The starting design was a nanobody of 125 residues, and it had no reliably predicted way of sitting on its target, a bacterial VapC family toxin from a type II toxin-antitoxin system. Every effect on binding described here came from a calculation, as did every structure, and none was measured in the lab. Residues are numbered straight along each chain, without an antibody numbering scheme.

The target sequence: MNLLLDTHTLLWFLADSTKLTTAAKSVIEDPANKRWLSPISLLEIAIKIRIDKLRVAEPFDALFPSSLLMNKIELIPILPRHIAPLTALPMYHRDPFDRLIAATAQADDFVLVSADSAFDRYGLARIW

The starting nanobody: QVQLVESGGGSVQAGGSLRLSCVASGDFSSIQVMGWFRQAPGKEREGVAALIIGEGKTYYADSVKGRFTVSLDNAKNTVYLQMNSLKPEDTALYYCAAQKKRPFPLIFEDSFDYWGQGTQVTVSA

Predicted structure:
Amino acid sequence: MNLLLDTHTLLWFLADSTKLTTAAKSVIEDPANKRWLSPISLLEIAIKIRIDKLRVAEPFDALFPSSLLMNKIELIPILPRHIAPLTALPMYHRDPFDRLIAATAQADDFVLVSADSAFDRYGLARIW
Amino acid sequence: QVQLVESGGGSVQAGGSLRLSCVASGDFSSIQVMGWFRQAPGKEREGVAALIIGEGKTYYADSVKGRFTVSLDNAKNTVYLQMNSLKPEDTALYYCAAQKKRPFPLIFEDSFDYWGQGTQVTVSA
């Protein structure tokens, strides 16, 4: 499977947080699966650090990309085909970051790994 | 498994000082980060300070920088929070937390595995 992690799933996975379900952790750790991340999640993290809503021990550029490489999580470029669905997607998410993640998963047929059940309303495959 | 017990809370007037202690028991060798969090009434719990064991690198919330100091006594498996120049805004329940060893220490509430029961700090005007 091609898995797209949302921002919270990435942070919980890297932290080995108990907020990550056994099902989500199992599919992320399965070597038969591929793990993908949108750069929009890195932008969201950087913004949250800047506005003091998230703290990280290491500088951003020491944490990324090293943590992604270590866990075999690949970045997807943000291409016009990933953005185009935003012109027609329903507004089930107010957050444009979440809508871009949904649009990316739709465009490239990713299976989302996310706690957010609102993604189901787009007809996307989601594991949690 | 690790258990954490905080002590040293109490009441103090603004401008005063307190020193919190957190004694860790159990498998301390499995721990990489010790942290202090606080929760004021009606507010979300927030990070105050953290220390990476071994490196000794420390982190502080902006609201406490220059006033609070986190330190570790390895011989006693005890982490301290020295709180100077206390303000009424520092009134909260203070928690000690510990994080298991990981390749990249992330310091946020959900990254901590073990929590103490909390100790009350009250700062009067």
């Amino acid at each position: 499977m091609n898995l797209l992690l949302d921002t919270h799933t990435l942070l919980w996975f890297l932290a080995d947080s108990t907020k990550l379900t056994t099902a989500a952790k199992s599919v992320i750790e399965d070597p038969a699966n591929k793990r993908w991340l949108s750069p929009i999640s890195l932008l969201e993290i950087a913004i949250k650090i800047r506005i003091d809503k998230l703290r990280v021990a290491e500088p951003f550029d020491a944490l990324f990309p090293s943590s992604l490489l270590m866990n075999k999580i690949e970045l997807i470029p943000i291409l016009p085909r990933h953005i185009a669905p935003l012109t027609a997607l329903p507004m089930y998410h107010r957050d444009p970051f979440d809508r871009l993640i949904a649009a990316t998963a739709q465009a490239d047929d990713f299976v989302l790994v996310s706690a957010d059940s609102a993604f189901d309303r787009y007809g996307l495959a989601r594991i949690w | 498994q690790v258990q954490l017990v905080e002590s040293g809370g109490g009441s103090v007037q603004a401008g005063g000082s307190l020193r919190l202690s957190c004694v860790a028991s159990g498998d301390f060798s499995s721990i990489q980060v010790m942290g202090w969090f606080r929760q004021a009434p009606g507010k979300e719990r927030e990070g105050v300070a953290a220390l990476i064991i071994g490196e000794g690198k420390t982190y502080y919330a902006d609201s406490v920088k220059g006033r609070f100091t986190v330190s570790l006594d390895n011989a006693k498996n005890t982490v301290y929070l020295q709180m100077n120049s206390l303000k009424p805004e520092d009134t909260a329940l203070y928690y000690c937390a510990a994080q298991k060893k990981r390749p990249f220490p992330l310091i946020f509430e959900d990254s901590f595995d073990y929590w103490g029961q909390g100790t009350q700090v009250t700062v009067s005007a």

The first round made two swaps in the binder's CDR3 loop, F104E and L106Y, and the pair scored below the starting design. One swap traded an aromatic ring for a negative charge, and the other put a larger, more polar group in place of a leucine. Neither design had a trustworthy placement, so there were no contacts to explain the drop.

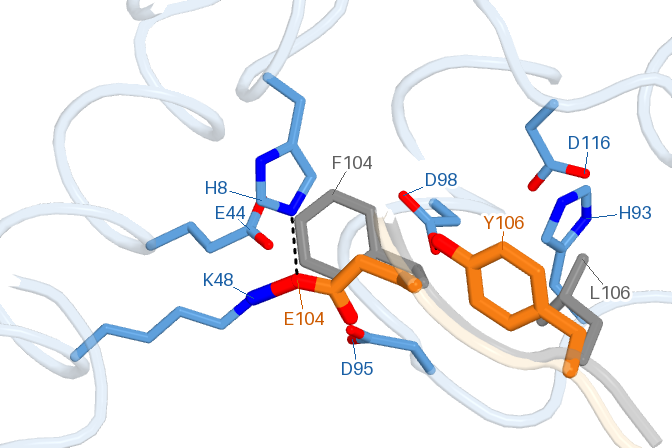
F104E and L106Y, with the old binder laid onto the new pose near target His8, Glu44, Lys48 and Asp95; old side chains are gray, new ones orange and target residues blue. Only one of the repeated predictions is pictured each time, with dashes for its possible hydrogen bonds; the discussion ignores those that don't recur across predictions.

Round two tried R102T, also in CDR3, and it was predicted to impair binding. Threonine lacks the reach and positive charge of arginine, but with the pose still uncertain I could not tie that to any target residue. The starting design remained the running best.

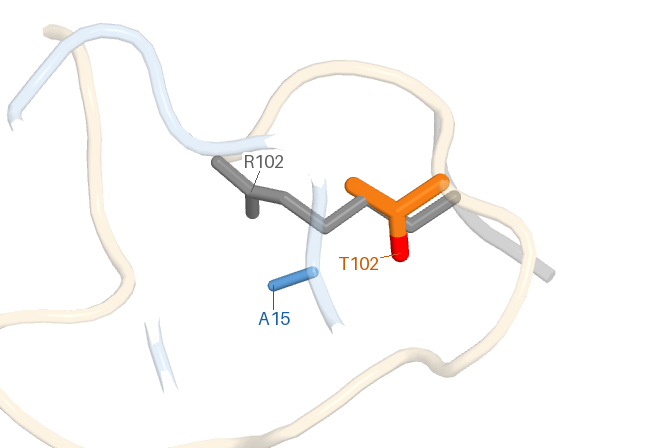
R102T near target Ala15, with the old binder laid onto the new pose.

In round three, P103Q made the modelled interaction stronger. A credible pose emerged, with the binder's new Gln103 resting against Met70 on a target helix. Proline restricts the backbone, so removing it may have let CDR3 take a shape that fitted, and this could have mattered more than the methionine contact itself. The variant became the running best.

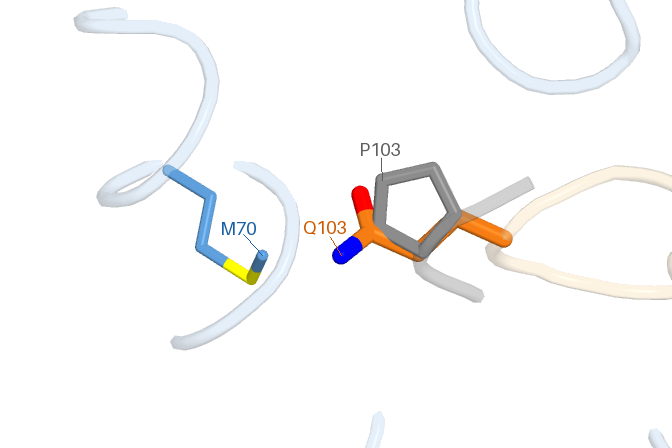
P103Q beside target Met70.

Next door, F104L in round four scored far below the running best. The binder's Phe104 had lain against Leu63, Ser67 and Met70 on the target's helical surface, and with leucine the pose became uncertain. Leucine is also hydrophobic, which suggested that this patch needed the size or flat face of a ring as well.

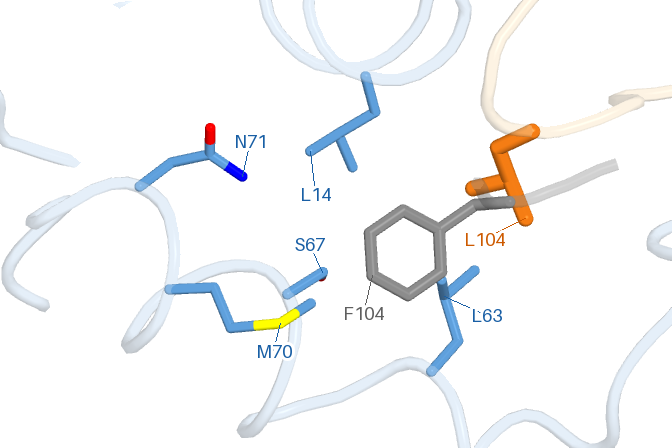
F104L with target Leu14, Leu63, Ser67, Met70 and Asn71.

Round five brought I107Y, predicted to be strongly deleterious. The binder's Ile107, in CDR3, had leaned on Arg55 in a target loop and shared a main-chain hydrogen bond with it. With tyrosine, no dependable pose remained. Perhaps the loop, as it then stood, could not hold a bulky ring while keeping the backbones together.

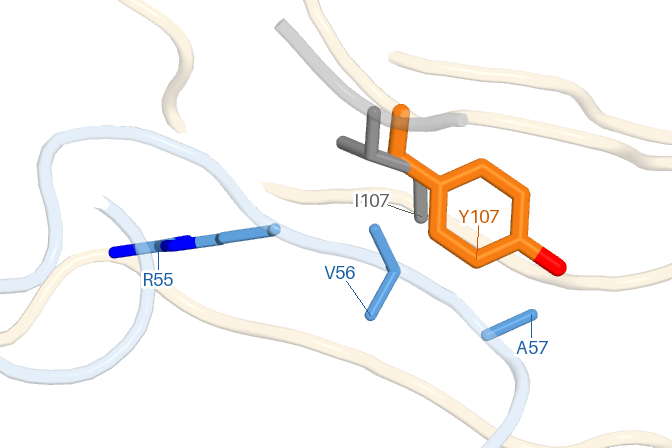
I107Y alongside target Arg55, Val56 and Ala57.

Round six combined F104Y with D110S, and the modelled interaction got weaker. Besides altering the ring at binder position 104, this removed a well-connected CDR3 aspartate. Asp110 had touched the target's Trp12 and Lys19, hydrogen-bonding to the first and forming a salt bridge with the second, while its backbone bonded to Ser17. Serine is shorter and uncharged, a plausible reason for the pose becoming doubtful, although the two swaps could not be separated.

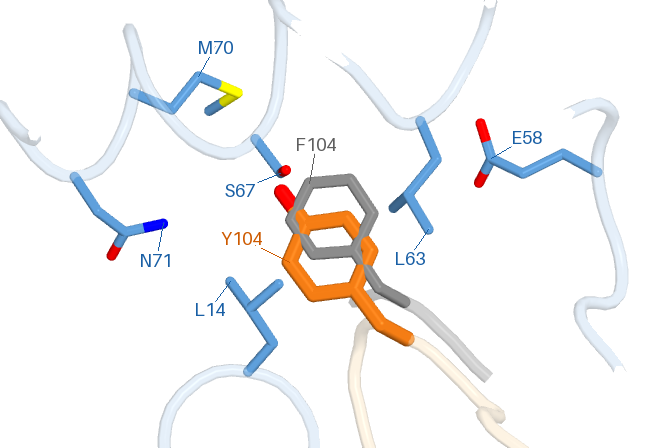
F104Y among target Leu14, Leu63, Ser67, Met70 and Asn71.

The swap in round seven, P105I, was predicted to improve binding. The binder's Pro105 had simply touched target Ala57. Isoleucine kept that contact and added a hydrogen bond between the two backbones. Unlike proline, it has an amide hydrogen to donate and more backbone freedom, and either could have helped.

The neighboring binder Leu106 also gained contact with target Ala15 and Val56. In exchange, binder Ile52 left target Ala57, the backbone of binder Asp62 lost its bond to target Asp52, and the salt bridge from binder Asp110 to target Lys19 disappeared. Ile105 joined Gln103 in the running best.

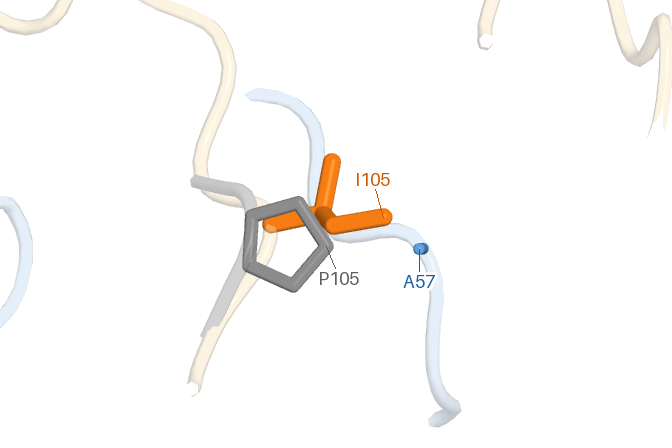
P105I next to target Ala57.

Round eight changed three CDR3 residues with L106E, F108W and D110E, and the result scored far below the running best. The binder's Leu106 had nestled among target Leu14, Ala15 and Val56, and its Phe108 among Leu11, Trp12, Ala15 and Leu54. The swaps put a charge on one greasy surface, enlarged the ring on the other, and lengthened the acid beside target Trp12 and Lys19. Any of these might explain why the binder no longer had a convincing placement.

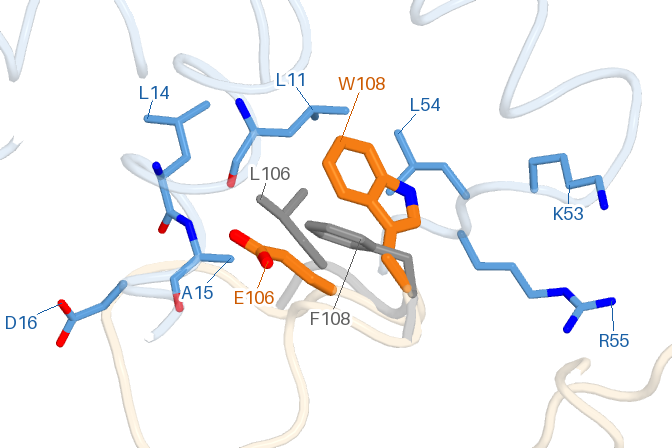
L106E and F108W, with the variant laid onto the earlier design's pose near target Leu11, Leu14, Ala15 and Leu54.

With F104K and I107V in round nine, the modelled interaction became much weaker. The binder's Phe104 by then covered target Leu14 as well as Leu63, Ser67 and Met70, a largely nonpolar setting that would be expected to suit lysine poorly. Valine also offered less side chain to lay against target Arg55. The pose turned unreliable, and both swaps remained suspects.

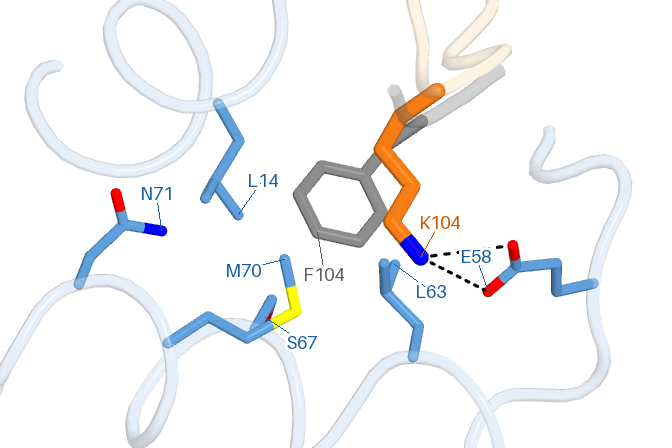
F104K with target Leu14, Leu63, Ser67, Met70 and Asn71.

Round ten tested I107F alone, and it was predicted to impair binding severely. Isoleucine had held its backbone bond and its contact with target Arg55, whereas the phenylalanine variant could not be placed with any certainty. Since this ring has no hydroxyl, I inferred that the earlier trouble with tyrosine went beyond its polar tip.

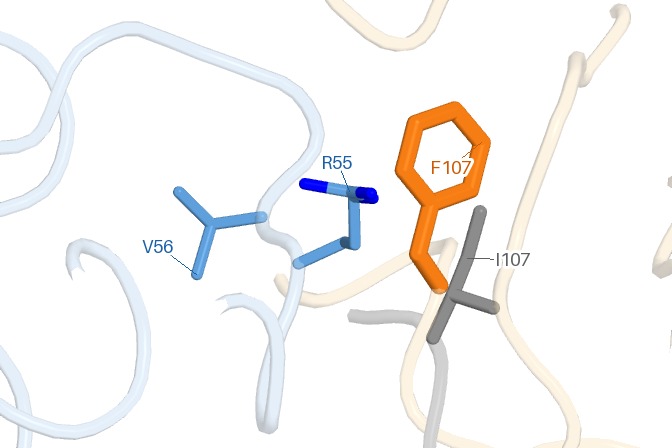
I107F near target Arg55 and Val56.

Round eleven moved to CDR2 with G54S, which was predicted to be neutral. Neither glycine nor serine at this binder position kept up a contact with the target, consistent with so little change. The running best kept its glycine.

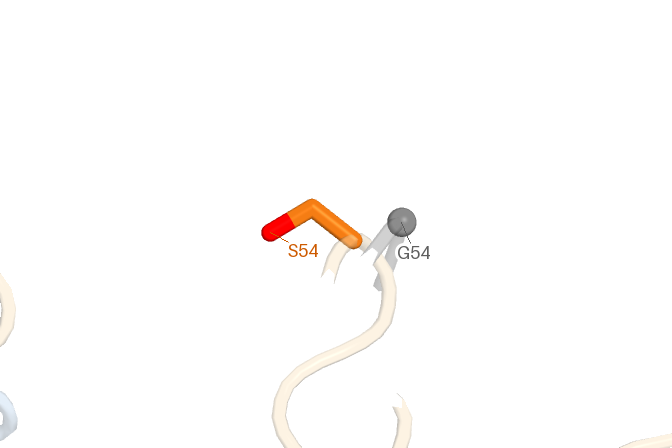
G54S, with no target residue close enough to be drawn.

Back in CDR3, round twelve's F108Y was predicted to be deleterious. Where phenylalanine had reached target Leu11, Trp12, Ala15 and Leu54, tyrosine touched only Leu54. A hydroxyl is costly to bury without a partner, and it may have pushed the ring away from the hydrophobic face of the helix.

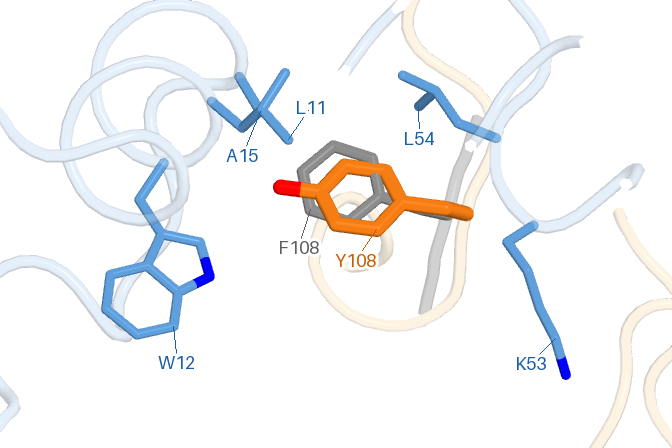
F108Y with target Leu11, Trp12, Ala15 and Leu54.

Round thirteen paired R102H with F104Y, and together they scored above the running best. The binder's Arg102 had hydrogen-bonded to the backbone of target Ala15 and Asp16. Histidine bonded to the backbone of Leu14 instead, while lying against Ala15 and Asp16. Binder Tyr104 kept target Leu14, Leu63 and Ser67, gave up Met70, and gained a hydrogen bond to Asn71.

Here, then, a tyrosine had a polar partner within reach. That hinted that D110S had been the burden in round six, though the background had changed and F104Y was never tested alone. Both swaps were carried forward.

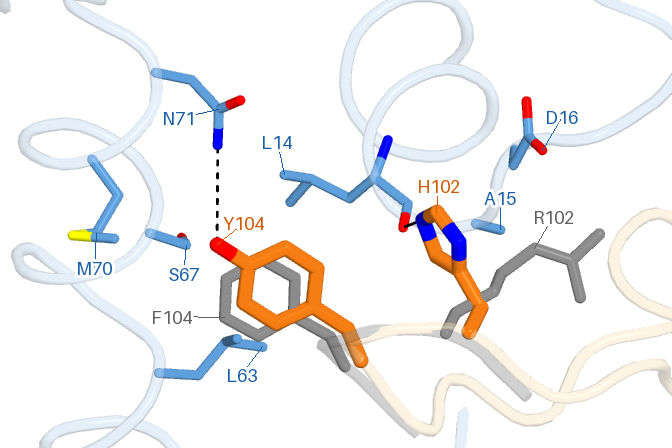
R102H and F104Y with target Leu14, Ala15, Asp16, Leu63, Ser67 and Asn71.

Round fourteen tried I107F on this new background, and the modelled interaction got weaker. The loss was smaller than in round ten, and the pose held. Phenylalanine made the same backbone bond and contact with target Arg55 as isoleucine had, so the contacts did not account for the decline.

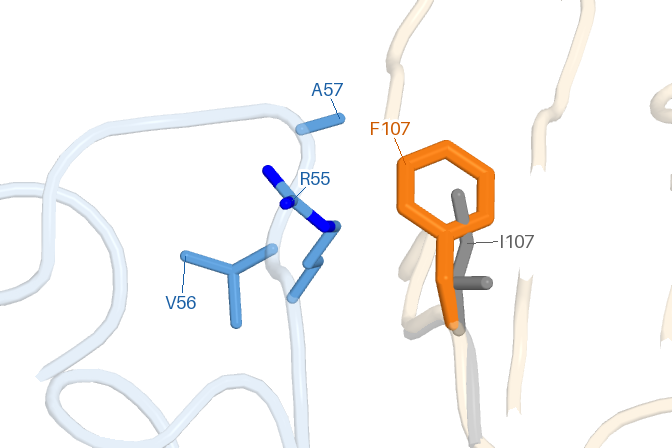
I107F beside target Arg55, Val56 and Ala57.

Round fifteen put K101P, H102K and I107F together, a combination predicted to be beneficial. Binder position 101 had no lasting target contact as either lysine or proline. Lys102 hydrogen-bonded to the backbone of target Ala15, in place of histidine's bond to Leu14, and stayed against Asp16, whose charge complements its own. Phe107 kept its hold on target Arg55 and now spread across Val56 and Ala57 too.

The rest of the binder adjusted. Its Tyr59, in CDR2, moved from target Arg55 to Ala57. The backbone of framework Gly47 took over from that of Tyr60 in bonding to Arg55, and framework Asp62 regained its backbone bond to target Asp52. Since I107F alone had just scored lower, its companions apparently mattered, perhaps by reshaping CDR3 to make room for the ring. All three entered the running best.

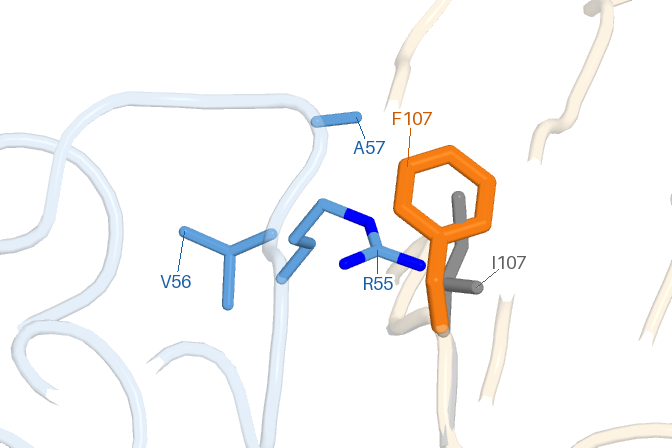
I107F against target Arg55, Val56 and Ala57.

In round sixteen, F107Y scored below the running best. Tyrosine preserved the backbone bond to target Arg55 and the contacts from Arg55 through Ala57, but its hydroxyl found no partner. Elsewhere, binder Lys57 gained a bond to the backbone of target Ala57, binder Tyr60 replaced Gly47 at Arg55, and binder Lys102 lost touch with target Asp16. These mixed shifts gave no clear cause, and phenylalanine stayed.

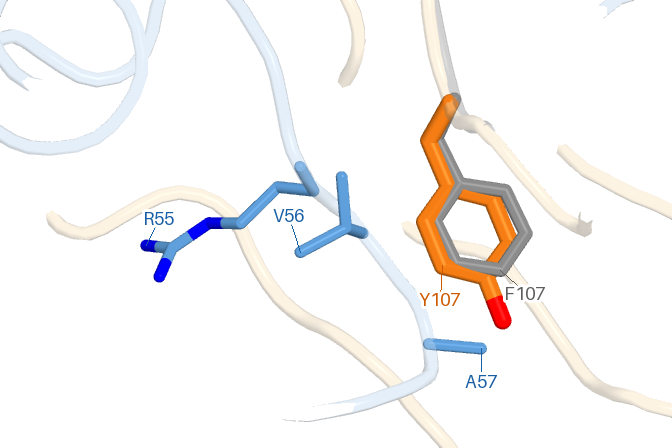
F107Y against target Arg55, Val56 and Ala57.

The best design overall was therefore the one from round fifteen, carrying K101P, R102K, P103Q, F104Y, P105I and I107F relative to the start. It scored far above the starting nanobody, and its interface was predicted with confidence.

Its sequence: QVQLVESGGGSVQAGGSLRLSCVASGDFSSIQVMGWFRQAPGKEREGVAALIIGEGKTYYADSVKGRFTVSLDNAKNTVYLQMNSLKPEDTALYYCAAQKPKQYILFFEDSFDYWGQGTQVTVSA

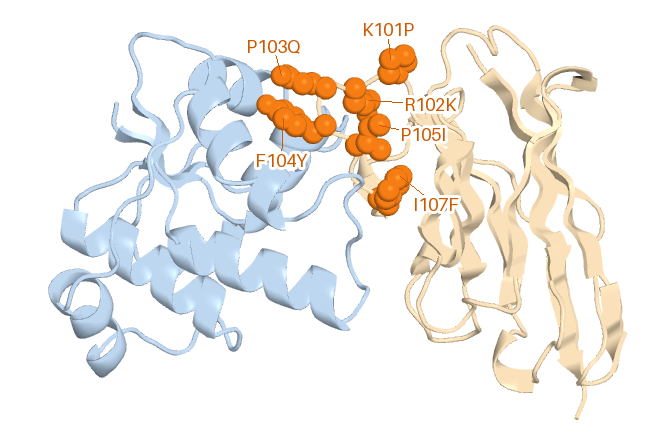
The whole final complex, with the target pale blue, the binder pale orange and the side chains that differ from the start as orange spheres.

For this target, the predictions favored a CDR3 that spread hydrophobic side chains over the helices and laid its backbone along the loop from Arg55 to Ala57. They favored phenylalanine at binder position 108, against target Leu11, Trp12, Ala15 and Leu54, and an aromatic ring at 104, against Leu14, Leu63 and Ser67, where tyrosine could also reach Asn71. Leucine at 106 filled the space by target Leu14, Ala15 and Val56. Isoleucine at 105 and the residue at 107 supplied the backbone pairing, with phenylalanine at 107 favored only alongside Pro101 and Lys102.

Around that core, the preferred design had a hydrogen-bond donor at binder position 102 for the target backbone near Ala15, and an aspartate at 110 by Trp12, Ser17 and Lys19. Binder Gly47, Tyr59 and Asp62 added support, although Asp62 sat close to the like charge of target Asp52. The predictions argued against proline at 103 or 105, threonine at 102, leucine at 104, and tyrosine at 107 or 108. Less firmly, because such swaps only came in combinations, they also discouraged replacing Asp110 or putting a charge at 104 or 106.